# Fitting an Antibody Fv to a Lipocalin-like Domain

A surface that mixes very small residues with long, charged ones poses a chemical problem. Glycine and alanine leave backbone exposed and offer little to grip, while charged groups are costly to bury without a partner. Such a site occurs on the target here, a lipocalin-like domain-containing protein from Hyphomicrobiales. All structures and binding effects described below come from computer models, and none is an experimental observation.

Target sequence: MARVSTFAKAFAGRWRIVEMDNWDNDVLDLVEEAHLTFQGTADGEIAFVALKGFLDVRYGARDGSACAEFSWEGQDESDPVCGRGWAALGSAGRLVGHIYVHNGDDSGFVCERD

Starting Fv: VH: QVQLQQSGAELVKPGASVKLSCKASGYDLDILAIYWVKQRPGQGLEWIGEIWLKKGRTNFNEKFKSKATLTVDKSSSTAYMQLSSLTSEDSAVYYCTRNSFQPYWGQGTLVTVSA VL: DIQMTQSPASLSVSVGETVTITCRASENINDDLAWYQQKQGKSPQLLVYAADNLADGVPSRFSGSGSGTQYSLKINSLQSEDFGSYYCQHSYTAPVTFGGGTKLEIK

Predicted complex (target, then binder):
Amino acid sequence: MARVSTFAKAFAGRWRIVEMDNWDNDVLDLVEEAHLTFQGTADGEIAFVALKGFLDVRYGARDGSACAEFSWEGQDESDPVCGRGWAALGSAGRLVGHIYVHNGDDSGFVCERD
Amino acid sequence: QVQLQQSGAELVKPGASVKLSCKASGYDLDILAIYWVKQRPGQGLEWIGEIWLKKGRTNFNEKFKSKATLTVDKSSSTAYMQLSSLTSEDSAVYYCTRNSFQPYWGQGTLVTVSA
Amino acid sequence: DIQMTQSPASLSVSVGETVTITCRASENINDDLAWYQQKQGKSPQLLVYAADNLADGVPSRFSGSGSGTQYSLKINSLQSEDFGSYYCQHSYTAPVTFGGGTKLEIK
Repeated sequence: MARVSTFAKAFAGRWRIVEMDNWDNDVLDLVEEAHLTFQGTADGEIAFVALKGFLDVRYGARDGSACAEFSWEGQDESDPVCGRGWAALGSAGRLVGHIYVHNGDDSGFVCERD
Repeated sequence: QVQLQQSGAELVKPGASVKLSCKASGYDLDILAIYWVKQRPGQGLEWIGEIWLKKGRTNFNEKFKSKATLTVDKSSSTAYMQLSSLTSEDSAVYYCTRNSFQPYWGQGTLVTVSA
Repeated sequence: DIQMTQSPASLSVSVGETVTITCRASENINDDLAWYQQKQGKSPQLLVYAADNLADGVPSRFSGSGSGTQYSLKINSLQSEDFGSYYCQHSYTAPVTFGGGTKLEIK
């Protein structure tokens, strides 16, 4: 559990989504500024385009990199949606990851810490 | 076994270019970024920039943006750094390392710029 | 850019002594701080990550502490193999920066 709290701290806070594989940058901030936010030991939020989801996060290490694996549920506009994803912590204030919509699309993403 | 293996020492003339390599083994390439560090003799460490091996995305220290070019060959899991327009200020040991909580460092490549 | 101010720049001590090296960041780096040891002619070796976590294989006489902008590396009961250079590093934002280093020499 000590390693889990260390990894949670490394991800903690708001990360701006600056690129996704499946959406052009000019639509990422359609409803609100696109972000991936980690909070506490298991909570978080993701928002991009018209999608908003709340995360259930499990932290760990993968090949020496800090990794957050999560499930999420929320809405795409008014439609209920859910799925899964992961993020890996880079250096210099960057994350890379992937989000999967259940029975739907998936996309890679890149985040920067402000 | 996890390793970063760097190319051998280089002796080059001012104004030339040099291309250094850093081969990664035992890593998950989807999450691997390699970053490069310069150390001049008797001096500290300077971060040059990084490259993410999966998509070749880069991020640079502005100080080195015009000096260094970072590339990747995914099929061989090898990151490259090209240093252009070499001067004596570029004589240094160059390390590659990975982004992680527990980074592994390459052994370093000595570049000597001499007329 | 976040500047890392490391002190002292050099230190001459005897085997068995206890040493503290400090590193101050110009802004909050949220414990994203590593400590490295470098022997002459060798690559840096990680001692501590995330401010206070010992890397694998590092002796327990090393410890890291601090938060926010103030961080320390402590070496209890110095051994002869502990002499060399020490650097702090943050990777909280680009660019990654290092402290200026501390050269630890035998008295």

Numbering runs sequentially along each chain, without an antibody numbering scheme. Binder residues are marked VH or VL, and target residues are identified as such. Each variant is built on and compared with the template, meaning the best design so far.

At the outset, VH CDR-H3 meets the target's Asp63–Gly64 loop and neighbouring Ser65. VH CDR-H2 reaches across a strand surface toward target Glu19 and Asp21. Both chains surround the target turn from Ser91 to Gly93, and VL also touches the helix bearing target Thr6 and Lys9.

## The Asp63 loop and the Ser91 turn

VH Gln102Trp, in CDR-H3, leaves predicted binding essentially unchanged. The glutamine only grazes target Arg3 and Gly64, whereas tryptophan rests against target Ala61 and Gly64. Meanwhile, VH Arg98 loses its hydrogen bond to the backbone of target Asp63, which may offset the added packing. The template stays as it is.

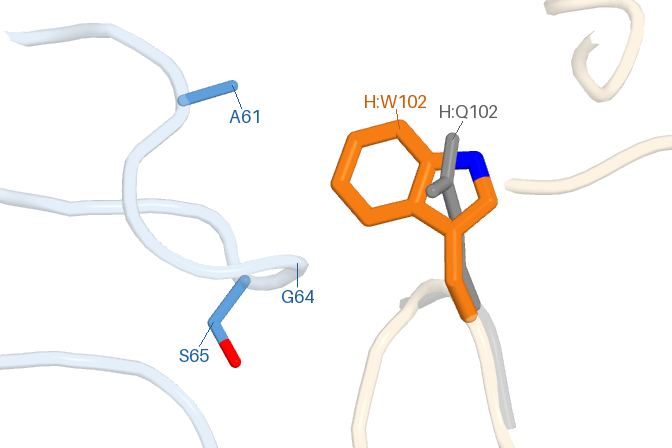
VH Gln102Trp near target Ala61, Gly64 and Ser65, with the old binder laid onto the new pose; in close-ups, old side chains are gray, new ones orange and target residues blue. In every panel, a dashed line is a polar contact in that particular model; the discussion ignores those that don't recur across predictions.

VH Glu50Lys + VL Ser91Trp + VL Tyr92Arg is predicted to impair binding severely. In the template, VH Glu50 in CDR-H2 hydrogen-bonds to target Ser91, while the two CDR-L3 residues pair backbone to backbone with the target turn at Ala92 and Gly93. The variant has no reliable docked structure and is discarded. Charge reversal or crowding could disrupt this close fit, but the replacements cannot be judged separately.

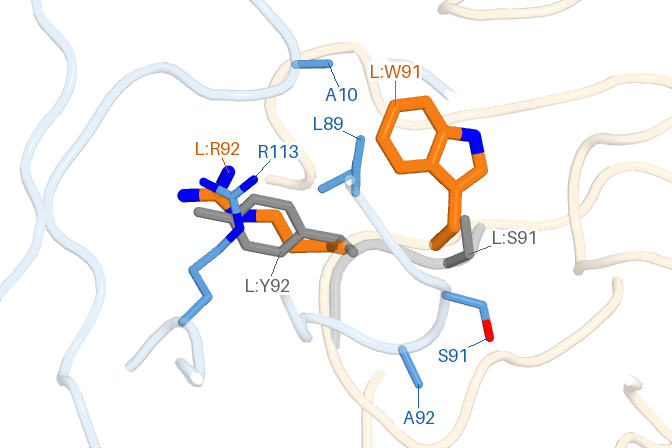
VL Ser91Trp + VL Tyr92Arg laid onto the earlier pose, with target Ala10, Leu89, Ser91, Ala92 and Arg113.

With VH Asp28His, in CDR-H1, computed binding goes down. Removing a negative charge beside target Asp63 looks sensible, but the aspartate also packs against that residue and hydrogen-bonds to it through the backbone. Histidine hardly reaches it, and VH Ile31 loses contact with target Arg62 and Ala88. The loop's fit apparently outweighs the repulsion, so aspartate stays.

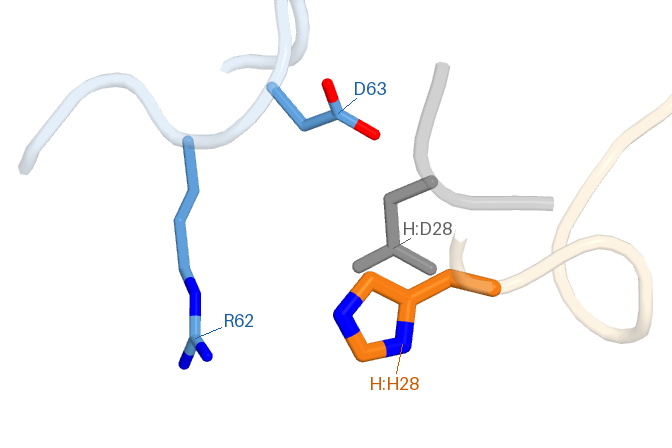
VH Asp28His beside target Arg62 and Asp63.

For VH Tyr35Phe + VL Asn53Gly + VL Tyr92Arg, predicted binding is about the same. The CDR-H1 ring shifts its contact from target Ser91 to Ala92, and glycine in CDR-L2 gives up a hydrogen bond to target Thr6. The arginine still packs against target Arg113, despite their like charges, but loses the backbone bond to target Gly93. These changes are tolerated together, though not adopted.

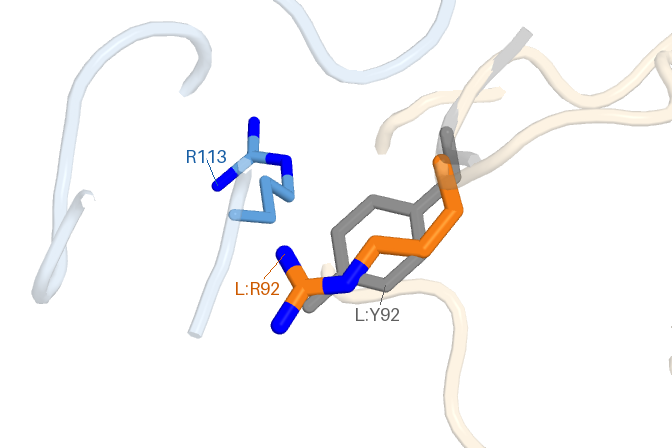
VL Tyr92Arg next to target Arg113.

## The helix edge and CDR-H3

VL Asn30Thr, in CDR-L1, is predicted to strengthen binding. Asparagine brushes target Lys9, Ala12 and Arg113, while threonine brushes only Lys9, so the contacts do not explain the gain. A β-branched side chain might steady the loop, but that is conjecture. This variant becomes the template.

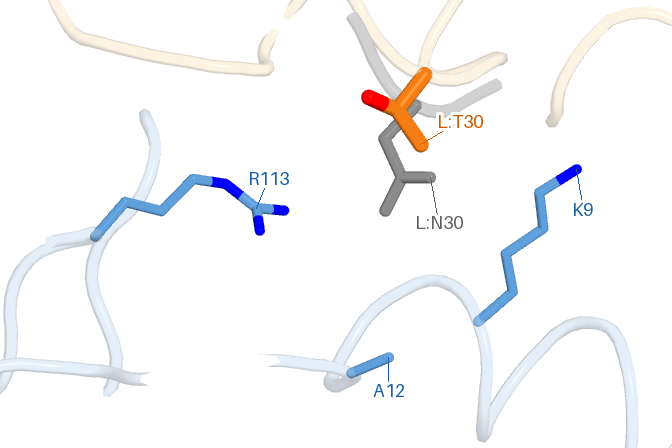
VL Asn30Thr with target Lys9, Ala12 and Arg113.

Computed binding goes down sharply with VH Arg98Asn + VL Tyr49Phe, and the complex can no longer be modelled with confidence. The arginine in CDR-H3 hydrogen-bonds to target Ser65 and the backbone of target Asp63, a span that the shorter asparagine is unlikely to cover. The framework tyrosine has no persistent target contact. Arginine loss is therefore the likelier cause, although it is not tested alone. Neither replacement is kept.

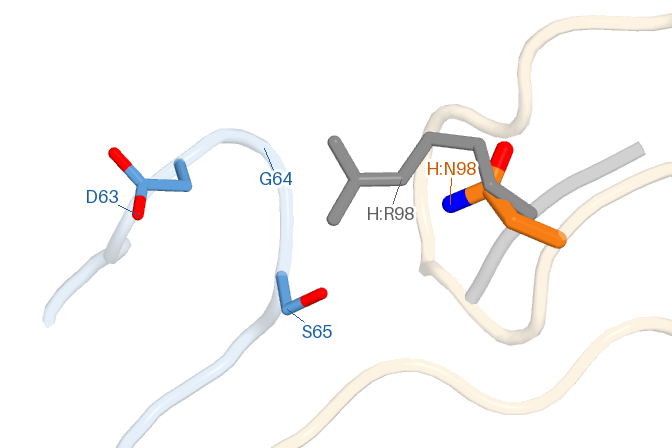
VH Arg98Asn with target Asp63, Gly64 and Ser65.

VH Arg57Leu + VH Gln102Met + VL Thr93Ser is predicted to diminish binding. The CDR-H2 arginine forms a salt bridge with target Glu19 and packs against target Val110; leucine does neither and only skims target Arg94. Methionine in CDR-H3 and serine in CDR-L3 make marginal contacts. Little seems to compensate for what is lost, and the template is retained.

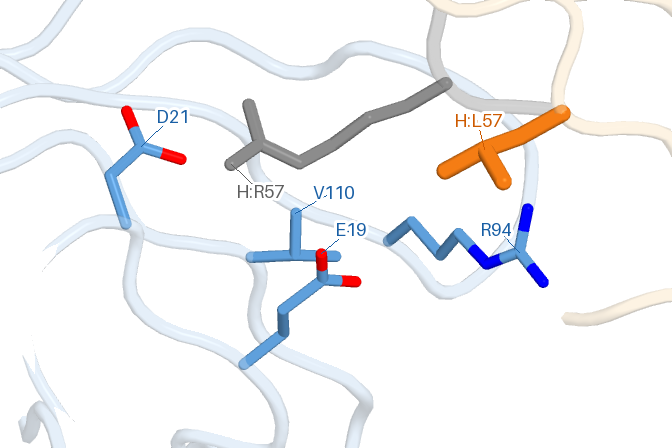
VH Arg57Leu among target Glu19, Asp21, Arg94 and Val110.

VH Ser100Ala, in CDR-H3, reduces predicted binding and is set aside. Serine hydrogen-bonds to the backbone of target Gly64, whereas alanine lacks the hydroxyl and makes only faint contact with target Gly64 and Ser65. VH Asn99 gains a backbone hydrogen bond to target Ser65, but this apparently does not make up for the lost hold on the loop.

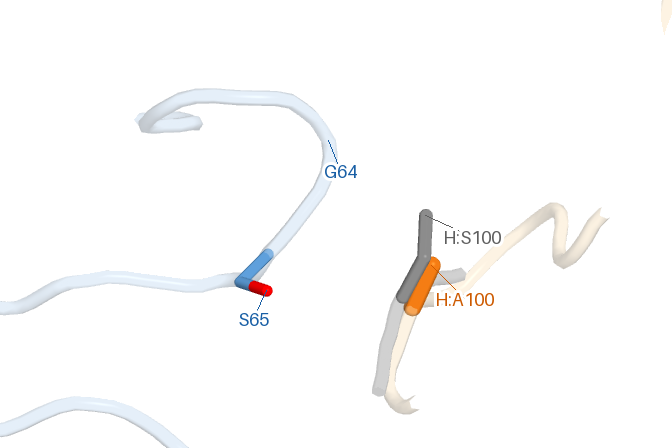
VH Ser100Ala beside target Gly64 and Ser65.

## The strand surface and its borders

VH Trp52Met + VL Ser91Val + VL Ala94Trp is predicted to weaken binding greatly. Methionine in CDR-H2 loses the tryptophan's packing against target Val96. In CDR-L3, valine keeps the backbone bond to target Gly93, and the new tryptophan presses on target Ala92. The Fv shifts, forming new salt bridges but losing CDR-H1 contacts with target Arg62 and Asp63. Redistributed bulk may force this movement, and the variant is dropped.

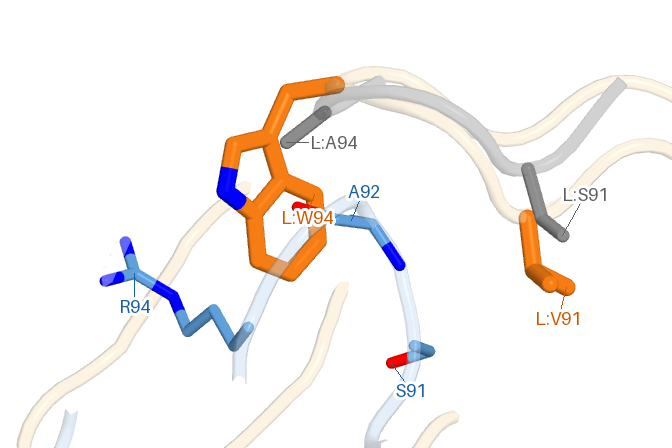
VL Ser91Val + VL Ala94Trp around target Ser91, Ala92 and Arg94.

Predicted binding is much reduced by VH Asn59Met + VH Phe101Leu + VL Asp31Tyr. Methionine in CDR-H2 packs against target Arg94, as asparagine does. Leucine in CDR-H3 exchanges the aromatic contact with target Phe7 for contacts with target Ala66 and Leu89. Tyrosine in CDR-L1 turns a salt bridge with target Lys9 into a hydrogen bond. Either of the last two changes could loosen the grip on the helix, and the template stands.

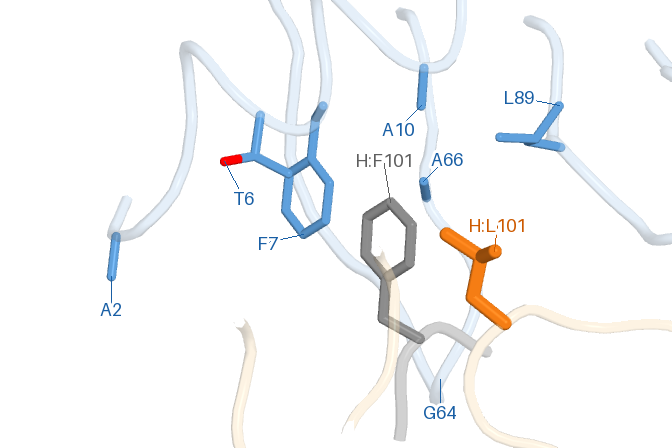
VH Phe101Leu with target Ala2, Thr6, Phe7, Ala10, Gly64, Ala66 and Leu89.

VH Ala33Phe + VH Tyr35Ile + VH Arg57Leu is predicted to boost binding and becomes the template. In CDR-H1, phenylalanine reaches target Gly90 and Val96, where alanine makes no steady contact, and isoleucine packs against target Ser91, which the tyrosine by now barely meets. Leucine again forfeits the salt bridge to target Glu19, but here it packs against target Arg94 and Val110. Its earlier appearance accompanied weaker predicted binding, so its value may depend on its neighbours. The three plausibly form one nonpolar patch, and the credit belongs to the set.

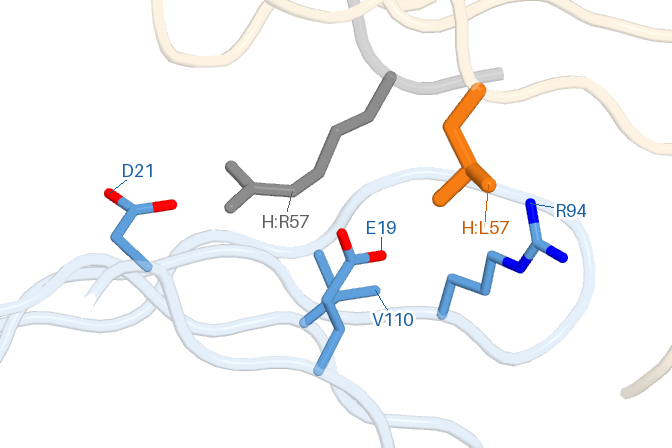
VH Arg57Leu with target Glu19, Asp21, Arg94 and Val110.

## Around Ser91 and Gly64

With VH Glu50Leu, computed binding goes down steeply, and no dependable binding orientation emerges. Glutamate both packs against target Ser91 and hydrogen-bonds to it. Leucine has comparable bulk but cannot accept a hydrogen bond. Taken with the earlier lysine variant, this single replacement suggests that the carboxylate helps position the Fv. Glutamate stays.

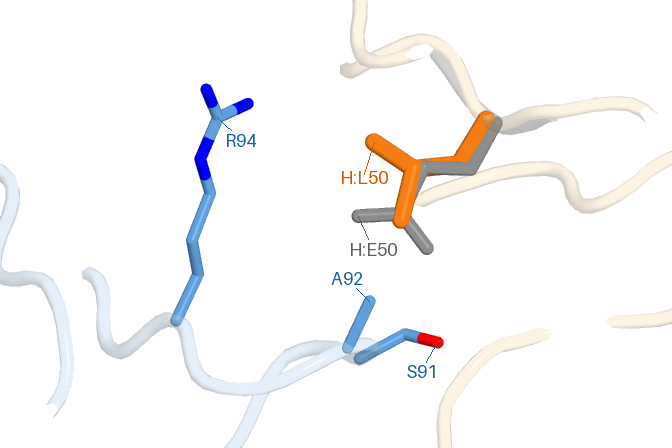
VH Glu50Leu laid onto the earlier pose, with target Ser91, Ala92 and Arg94.

VH Ser100Met has little effect on predicted binding and is not adopted. The hydrogen bond to target Gly64 disappears, but methionine packs against that residue, and VL Tyr92 gains a backbone bond to target Gly93. The serine hydroxyl is thus dispensable in this template. Packing may substitute for it, an option the small alanine lacks.

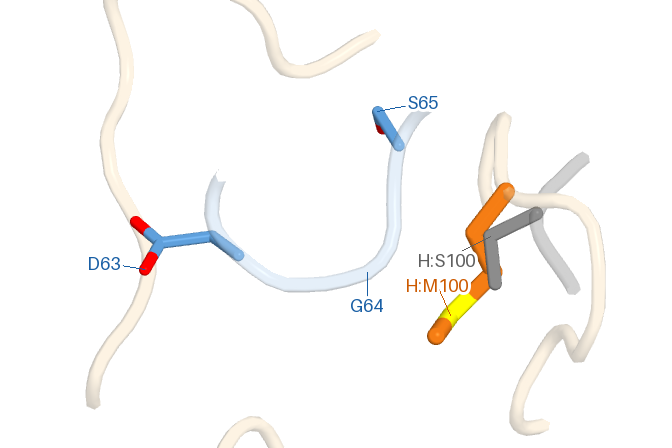
VH Ser100Met beside target Asp63, Gly64 and Ser65.

VH Asn99Leu + VL Tyr92His + VL Thr93Tyr likewise leaves computed binding roughly level. Leucine in CDR-H3 packs against target Ser91 and Ala92, replacing the asparagine's glancing contacts. Histidine preserves the contacts with target Arg113 and adds a backbone bond to target Gly93, while the new tyrosine stays as peripheral as the threonine. However, VL Ala94 and VL Val96 lose their hold on target Ala92. Gains and losses seem to cancel, and the template is unchanged.

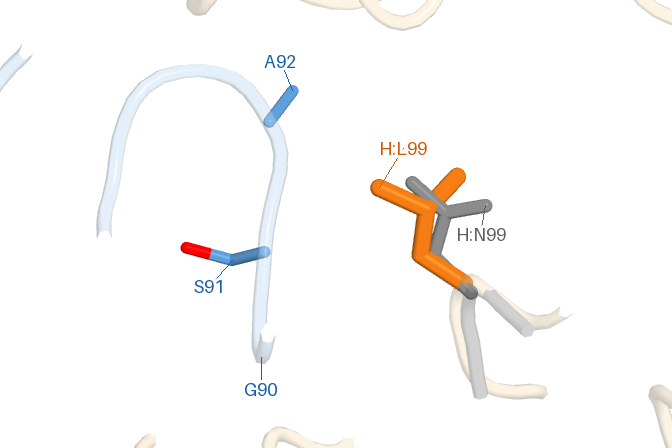
VH Asn99Leu against target Gly90, Ser91 and Ala92.

VH Gly26Ser + VH Asn59Gln is predicted to improve binding. Serine in CDR-H1 hydrogen-bonds to target Asp63, which glycine merely grazes. Glutamine, one methylene longer than asparagine, keeps the packing against target Arg94 and also hydrogen-bonds to the backbone of target Ala92. Both supply partners for nearby polar groups, though their contributions are not separated. Both are carried forward.

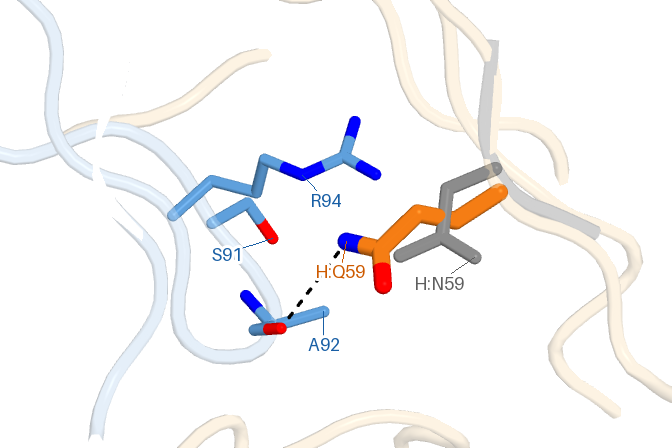
VH Asn59Gln with target Ser91, Ala92 and Arg94.

## What the site asks of a binder

The best design combines VH Gly26Ser + VH Ala33Phe + VH Tyr35Ile + VH Arg57Leu + VH Asn59Gln + VL Asn30Thr. Its predicted binding is greatly improved over the start, and its interface is modelled with confidence.

Final Fv: VH: QVQLQQSGAELVKPGASVKLSCKASSYDLDILFIIWVKQRPGQGLEWIGEIWLKKGLTQFNEKFKSKATLTVDKSSSTAYMQLSSLTSEDSAVYYCTRNSFQPYWGQGTLVTVSA VL: DIQMTQSPASLSVSVGETVTITCRASENITDDLAWYQQKQGKSPQLLVYAADNLADGVPSRFSGSGSGTQYSLKINSLQSEDFGSYYCQHSYTAPVTFGGGTKLEIK

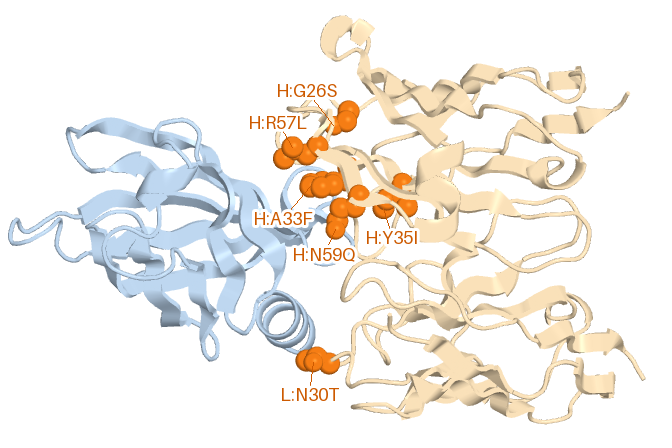
The whole final complex, with the target pale blue, the binder pale orange and side chains that differ from the start as orange spheres.

The predictions favor nonpolar cover for target Gly90, Val96 and Val110, supplied by VH Phe33, Trp52 and Leu57, with VH Ile35 beside target Ser91. Around this patch they favor well-placed polar groups. The clearest case is VH Glu50 at target Ser91, with less direct support for VH Arg98 and Ser26 at the target's Asp63 loop and VH Gln59 at the backbone of target Ala92. VH Asp28 is preferred to histidine despite its charge, and VH position 100 appears to need either a hydrogen bond or packing against target Gly64.

At the target helix, the favored designs retain aromatic VH Phe101 against Phe7 and acidic VL Asp31 against Lys9, with threonine at VL position 30. They also keep small residues at VL positions 91 and 94, where the backbone meets the target turn, although these positions are only varied in combinations. The predictions argue for avoiding bulk at that turn, a shortened side chain at VH position 98 and, most directly, loss of the carboxylate at VH position 50.